# Refining a nanobody against a DUF1273 protein

The starting design is a 123-residue nanobody that rests its CDR2 and CDR3 loops against a DUF1273 domain-containing protein from an Oscillospiraceae bacterium. All structures and outcomes here are computed rather than measured, so real binding may differ.

Target: MFSYRVSFFGHRTLYAITVLEEKLEDLAFELIRNHEFVEFYVGRNGDFDISVASAIKRAQRRTGKERSALILTLPYVVKDIEYYEEFYDEVIIPVEGKHHFKAAIAKRNEWMIDNSDLVVTFVQENSGGAYKAMKYAQSRGVDLVNIGESMPTIIFKY

Starting nanobody: QVQLQESGGGLVQPGGSLRLSCAASGFTLSSYNMSWVRQAPGEGREWVSDILAIDDPIFYADSVKGRFTIARDNVKNTLYLLMDSLKSDDTAVYYCARDKPDSTDVLDGYDHWGQGTQVTVSS

Predicted starting complex, target first:
């Protein structure tokens, strides 16, 4: 079985995400249609990550679950991890060793990118974790689609 | 407007205990990663502890692990640092700091700081 592996990175706080979730669902559906098996790697660190997971679950309801897996990729152990195992098809923690939580997040992102055939980003600002993940993906030469460029600005400003 | 006000510092003997408080206003404390950072005289800032917004992971620097406890009271919108078994090396100004969303930097990634509270451990 040949798996096509896709990782997602986007901003933590977003406005009005309905259009984004529709685009993500359609993207996930097309990826599943066009590949023998798709592994979707996602985090759970903000609005984009939650929107991706929700959109992929909706795509899976349309395609069935035999052709894809939604994989939660965590940077460290979290409390009550078994609740996530009810929603996600798999939960993994690929980062080894003791790290500050921000370093663990960065290492998890690099692992996801280094283990993916496609990286999908929602980046509308040149700062933050999603931006750094996008730059890392570019430096590694992995196929990349930044859907943030094709959408109105929906980043929440502090 | 976002404000953080620390309190509870003071003079204590080695082996003693203190509880620091950080009252937050202008934002919901539990929606942000929050940290305690300290600065000893003549030294750079040293990260002490984090409590994260999502799933409440808690982290401590090795130098304070087992002696310090971070806690959050969502009703009072207040962050705490319970310090036990204090040593002279714990003497510092202690700051609470709000992590900037999407920041990747450890000490340069905070968007708001309190004014700090002095902790002095002397024999």
């Amino acid at each position: 079985m040949f798996s096509y592996r896709v990782s997602f990175f986007g901003h933590r706080t977003l406005y009005a995400i309905t259009v984004l979730e529709e685009k993500l669902e359609d993207l996930a559906f097309e990826l599943i249609r066009n590949h023998e098996f798709v592994e979707f790697y996602v985090g759970r660190n903000g609005d984009f990550d939650i929107s991706v997971a929700s959109a992929i679950k909706r795509a899976q309801r349309r395609t069935g679950k035999e052709r894809s897996a939604l994989i939660l990729t965590l940077p460290y152990v979290v409390k009550d991890i078994e609740y996530y195992e009810e929603f996600y098809d798999e939960v993994i923690i690929p980062v080894e060793g003791k790290h500050h939580f921000k370093a663990a997040i960065a290492k998890r992102n690099e692992w996801m990118i280094d283990n993916s055939d496609l990286v999908v980003t929602f980046v509308q600002e040149n700062s933050g974790g999603a931006y750094k993940a996008m730059k890392y993906a570019q430096s590694r030469g992995v196929d990349l689609v930044n859907i943030g460029e094709s959408m109105p600005t929906i980043i929440f400003k502090y | 407007q976002v404000q953080l006000q620390e309190s509870g510092g003071g003079l204590v003997q080695p082996g003693g205990s203190l509880r620091l408080s950080c009252a937050a206003s202008g934002f919901t404390l539990s929606s942000y990663n929050m940290s305690w950072v300290r600065q000893a005289p003549g030294e750079g800032r040293e990260w002490v502890s984090d409590i994260l917004a999502i799933d409440d992971p808690i982290f401590y620097a090795d130098s304070v692990k087992g002696r310090f406890t971070i806690a959050r009271d969502n009703v009072k919108n207040t962050l705490y640092l319970l310090m036990d078994s204090l040593k002279s090396d714990d003497t510092a100004v202690y700051y609470c700091a709000r992590d900037k969303p999407d920041s990747t930097d450890v000490l340069d990634g905070y968007d708001h700081w309190g004014q700090g509270t002095q902790v002095t451990v002397s024999s």

Numbering is sequential along each chain and follows no antibody scheme. CDR2 lies against the target's aromatic Y76 and F101, CDR3 forms salt bridges with target K102 and K132, and the framework meets target K98 and H100. Every replacement is in the binder, and the starting design is the first lead.

## F59V

F59 in CDR2 rests against target Y76 and F101. If F59V were the only change, would binding stay the same?

Yes, it is predicted to stay about level, so the lead stands. Valine leaves both rings for target K98, while binder D99, K100 and V106 gain contacts that may compensate.

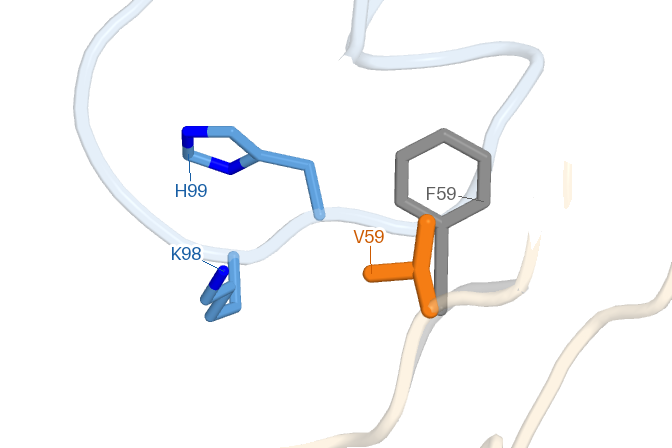
F59V near target K98 and H99, with the old binder overlaid on the new pose, the old side chain gray, the new one orange and target residues blue. Dashes in these pictures mark polar contacts in a single prediction; the text goes by what most predictions agree on, which may be fewer bonds.

## T104Y

T104 in CDR3 touches and hydrogen-bonds to target K132. Is T104Y a good idea or a bad one?

A bad one: predicted binding drops. The mutant has no reliable pose, perhaps because tyrosine is too large for threonine's place.

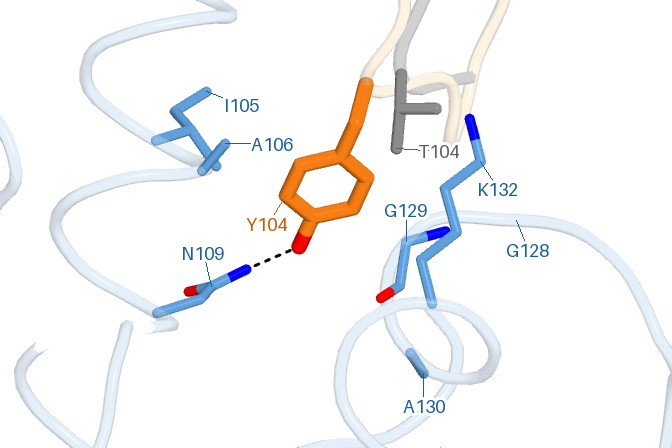
T104Y with nearby target residues, including G128, G129 and K132.

## K100D

K100 in CDR3 has no consistent target contact. Does K100D favour binding or disfavour it?

The prediction is that it disfavours it, and the binder's placement becomes uncertain. The contacts do not explain why.

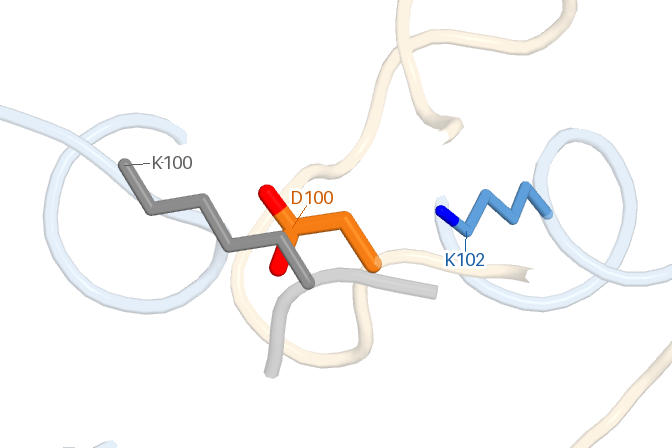
K100D beside target K102.

## Y32L

Y32 in CDR1 leans on target Y158. With Y32L as the only difference, would binding hold?

No, it is expected to fall. No dependable pose emerges, possibly because leucine cannot reproduce the contact between two aromatic rings.

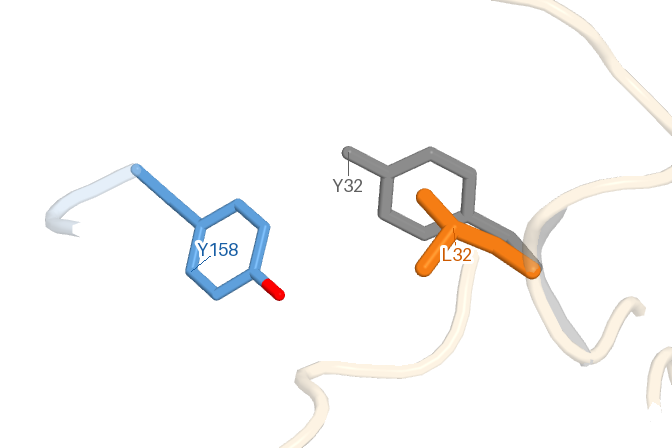
Y32L, overlaid on the earlier design's pose, beside target Y158.

## I58L

I58 in CDR2 makes no lasting contact with the target. Good idea or bad idea, I58L?

Good idea: predicted affinity rises, and this mutant becomes the current lead. Leucine also stays off the target, but binder D50 gains a hydrogen bond to target H100. Moving the side-chain branch may help indirectly by adjusting how CDR2 sits.

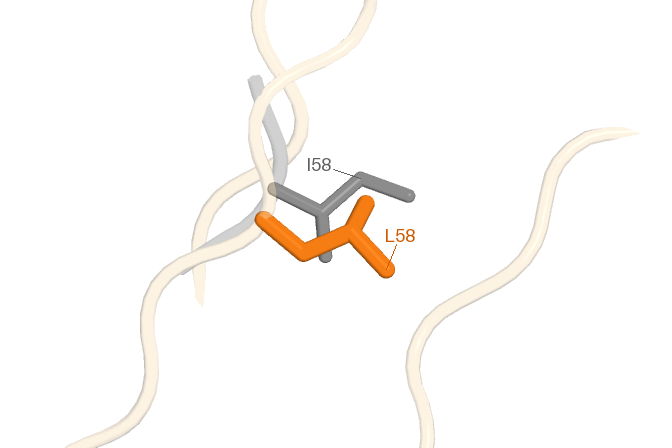
I58L, with no target residue close enough to draw.

## S103G

S103 in CDR3 only grazes target K102. Does S103G help binding or hinder it?

It hinders predicted binding severely, leaving no clear pose. Glycine may make the loop too flexible to hold its shape.

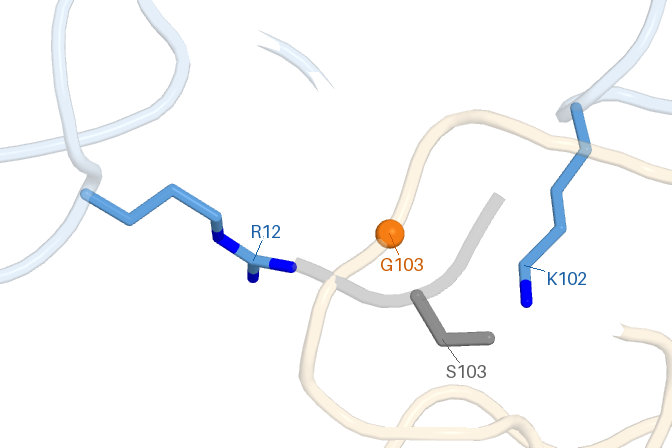
S103G near target R12 and K102.

## D55Y

In the current lead, D55 in CDR2 brushes target V78 and K79. Would binding be unchanged by D55Y alone?

No, computed binding falls sharply, and the complex is poorly defined. A bulky ring may not fit here, and losing a negative charge near target K79 could add to the cost.

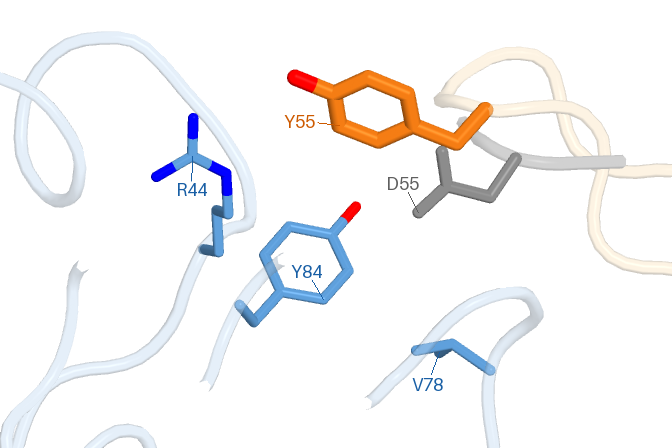
D55Y near target R44, V78 and Y84.

## P101W

P101 in CDR3 has no stable target contact in the current lead. Is P101W a good move or a bad one?

A bad one, with a large predicted loss and no settled pose. Proline may brace the loop, or tryptophan may simply need too much room.

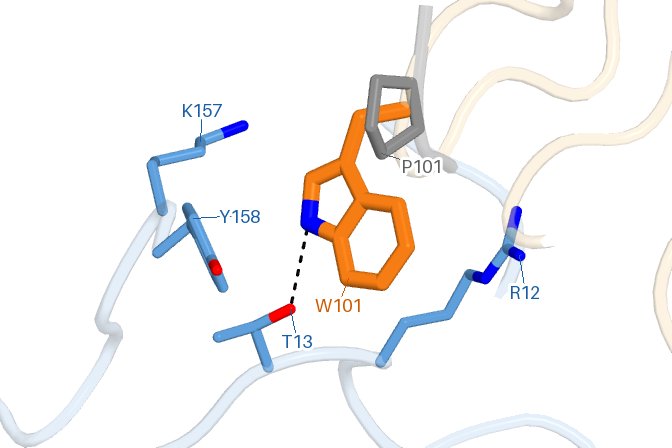
P101W near target R12, T13, K157 and Y158.

## F59L

Binder F59 still lies against target Y76 and F101. Does F59L favour binding or disfavour it?

It favours modelled binding, and the current lead becomes I58L/F59L. Leucine keeps both aromatic partners, binder D55 gains a backbone hydrogen bond to target K79, and framework D62 and K65 settle against target K98. Binder D50 loses its hydrogen bond to target H100, and binder D105 its salt bridge to target K132. The smaller side chain may let the surrounding surfaces fit more closely.

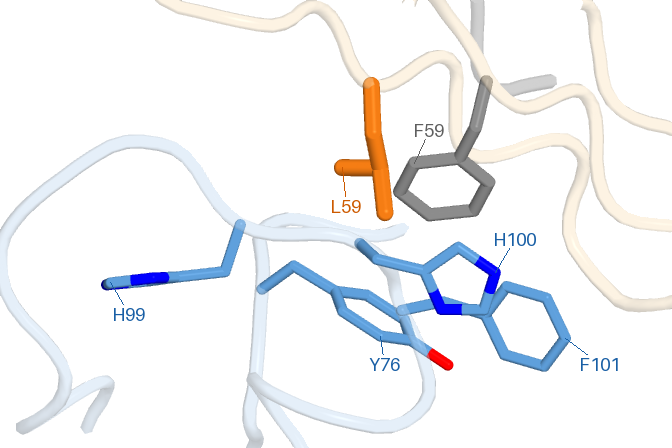
F59L among target Y76, H99, H100 and F101.

## L59I

Binder L59 now touches target Y76 and F101. If L59I were the only difference, would binding remain the same?

No, it is predicted to drop steeply. Isoleucine meets target H99 instead, and binder K65 loses its packing against target K98, although binder D105 regains its salt bridge. Like valine, isoleucine branches next to the backbone and misses both rings, which suggests that shape matters. Valine's neutral result came against an earlier lead carrying phenylalanine.

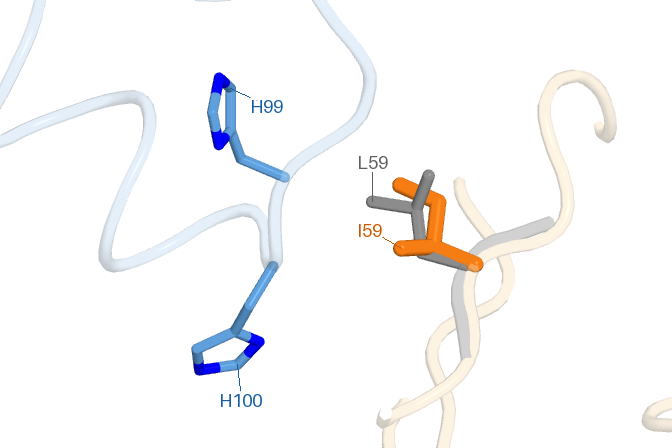
L59I near target H99 and H100, with the old binder overlaid on the new pose.

## P57V

P57 in CDR2 sits against target Y76. Is P57V a good idea or a bad one?

A good one: expected affinity rises, making P57V/I58L/F59L the current lead. Valine keeps target Y76 and also reaches target V78. This broader hydrophobic contact probably outweighs the backbone hydrogen bond lost between binder D105 and target K102.

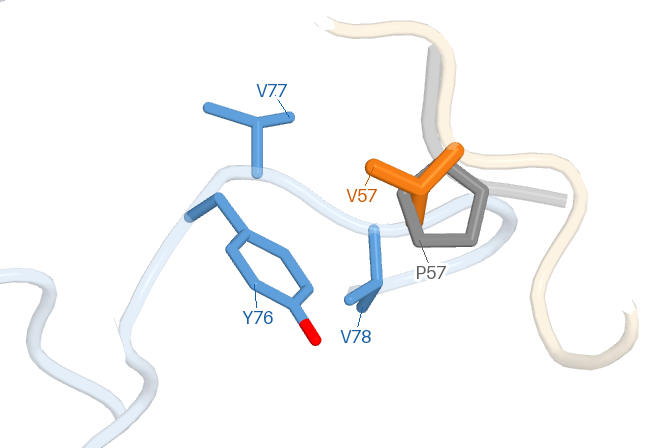
P57V beside target Y76, V77 and V78.

## Y110R

In the current lead, Y110 in CDR3 hydrogen-bonds to target H100. Does Y110R work for binding or against it?

Strongly against it, by prediction, and no trustworthy pose remains. Arginine can form hydrogen bonds, but it lacks the ring and brings a positive charge that may suit this lysine-rich surface poorly.

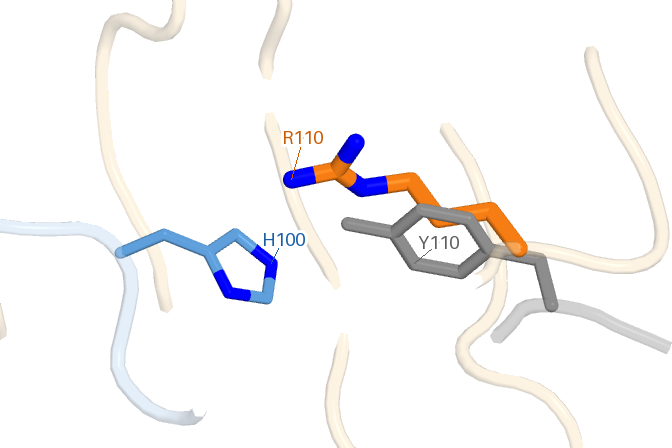
Y110R beside target H100.

## L59F

Binder L59 contacts target Y76 and F101. Would binding stay level with L59F alone?

No, modelled binding declines greatly. Phenylalanine touches the same rings, but binder D55 shifts from target V78 to K79, and binder D62 loses its packing against target K98. This supports the idea that leucine lets its neighbours sit better.

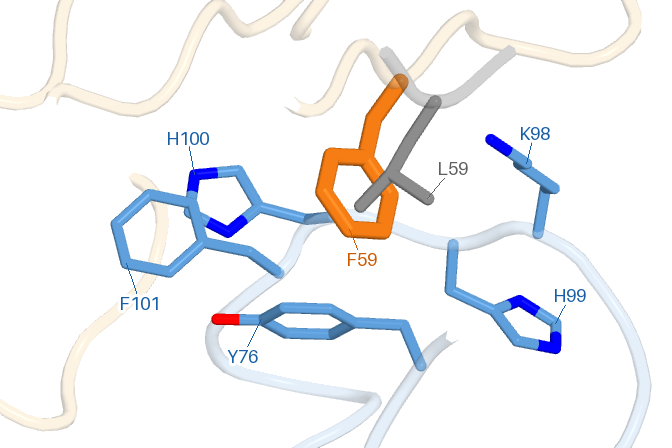
L59F with target Y76, K98, H99, H100 and F101.

## L52K

L52 in CDR2 also nestles against target Y76 and F101. Good idea or bad idea, L52K?

Bad idea: predicted binding weakens. Lysine hydrogen-bonds to target Y76 and still touches F101, while binder D55 loses target V78. The new bond probably does not repay the cost of placing a charge in a hydrophobic patch.

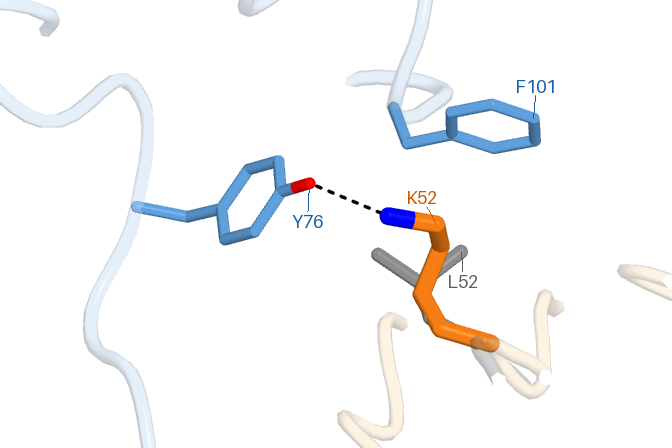
L52K beside target Y76 and F101.

## S103D

Binder S103 now has a backbone hydrogen bond to target K102. Does S103D favour binding or disfavour it?

Neither, the prediction suggests, so serine stays. Aspartate keeps that bond and adds a salt bridge to the same lysine. Binder D105 gains a backbone bond to that lysine as binder K100 loses one, and binder D55 slips off target V78. The gains and losses may cancel.

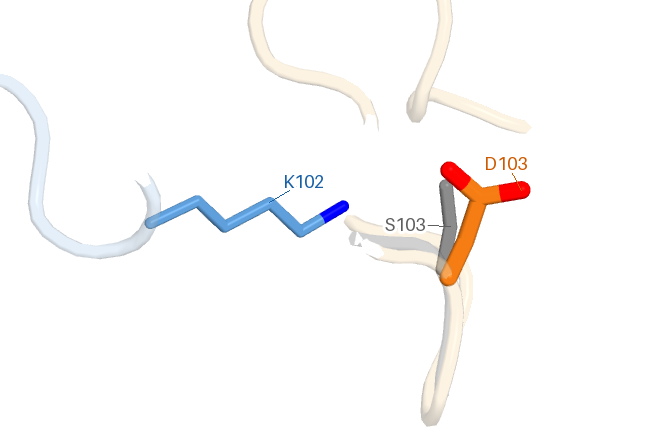
S103D beside target K102.

## D105W

D105 in CDR3 now only skims target K102 and K132. If D105W were the sole change, would binding hold?

No, a large decrease is predicted, and the binder cannot be placed with confidence. Even without close contact, a small acidic residue probably suits these lysines better than a bulky, uncharged one.

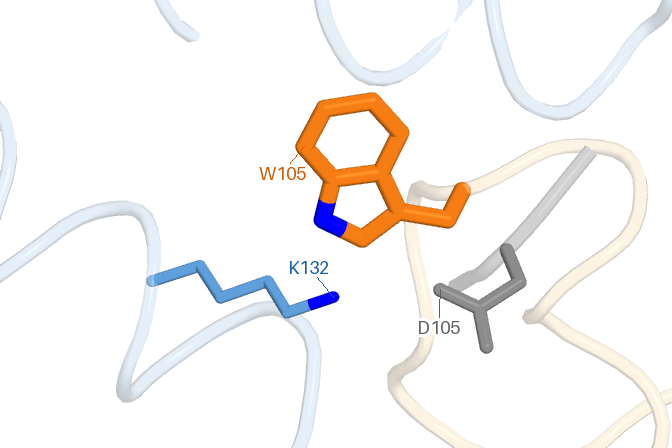
D105W beside target K132.

## K100D on P57V/I58L/F59L

In the current lead, binder K100 makes a backbone hydrogen bond to target K102. Is K100D a good idea or a bad one here?

Neither, really: computed binding holds steady, and lysine stays. The backbone bond survives, binder V106 gains contact with target K102, and binder D55 loses target V78. The same replacement hurt the starting design, so its effect seems to depend on the rest of the interface.

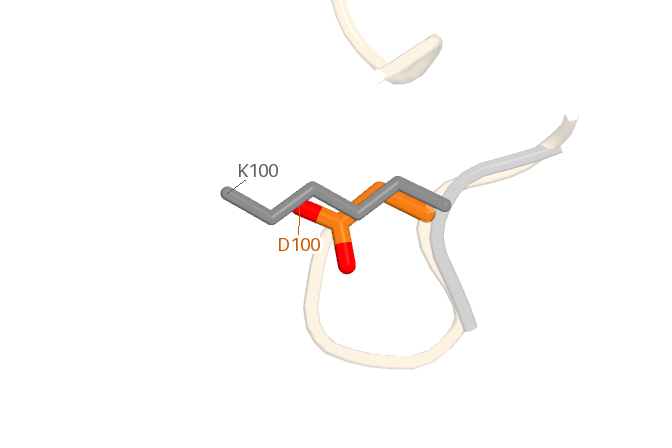
K100D, with no target residue close enough to draw.

## P57V/I58L/F59L

The best design carries these three adjacent CDR2 replacements. It is predicted to bind far better than the start, with a confidently modelled interface.

Final nanobody: QVQLQESGGGLVQPGGSLRLSCAASGFTLSSYNMSWVRQAPGEGREWVSDILAIDDVLLYADSVKGRFTIARDNVKNTLYLLMDSLKSDDTAVYYCARDKPDSTDVLDGYDHWGQGTQVTVSS

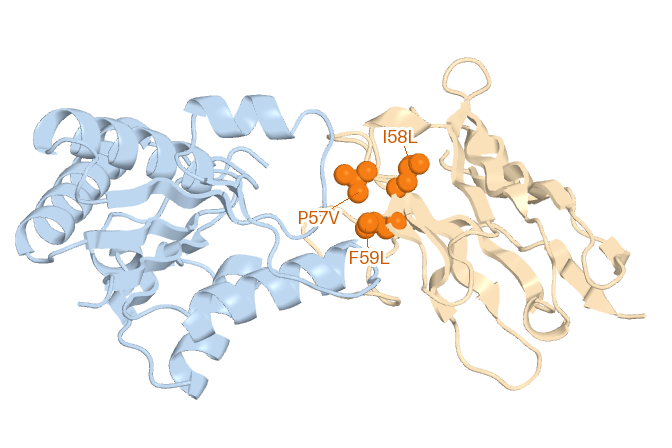
The whole P57V/I58L/F59L complex, with the target pale blue, the binder pale orange and the replaced side chains as orange spheres.

## What does this target want from a binder?

The predictions favour aliphatic side chains against target Y76, V78 and F101: leucine at binder positions 52 and 59, and valine at 57. Leucine at 58 appears to help indirectly.

Around that patch, they favour polar and acidic partners. In the final model, binder D55 and D56 meet target Y84 and K79 respectively, while binder D99 and the CDR3 backbone hold target K102. Binder T104 hydrogen-bonds to target K132, and binder Y110 to target H100. Extra acid at binder positions 100 or 103 brings no predicted gain.

The predictions argue against large aromatics at binder positions 55, 101, 104 and 105, positive charge at 52 and 110, glycine at 103 and leucine at 32. At 59, even isoleucine or phenylalanine is expected to be a poor substitute for leucine.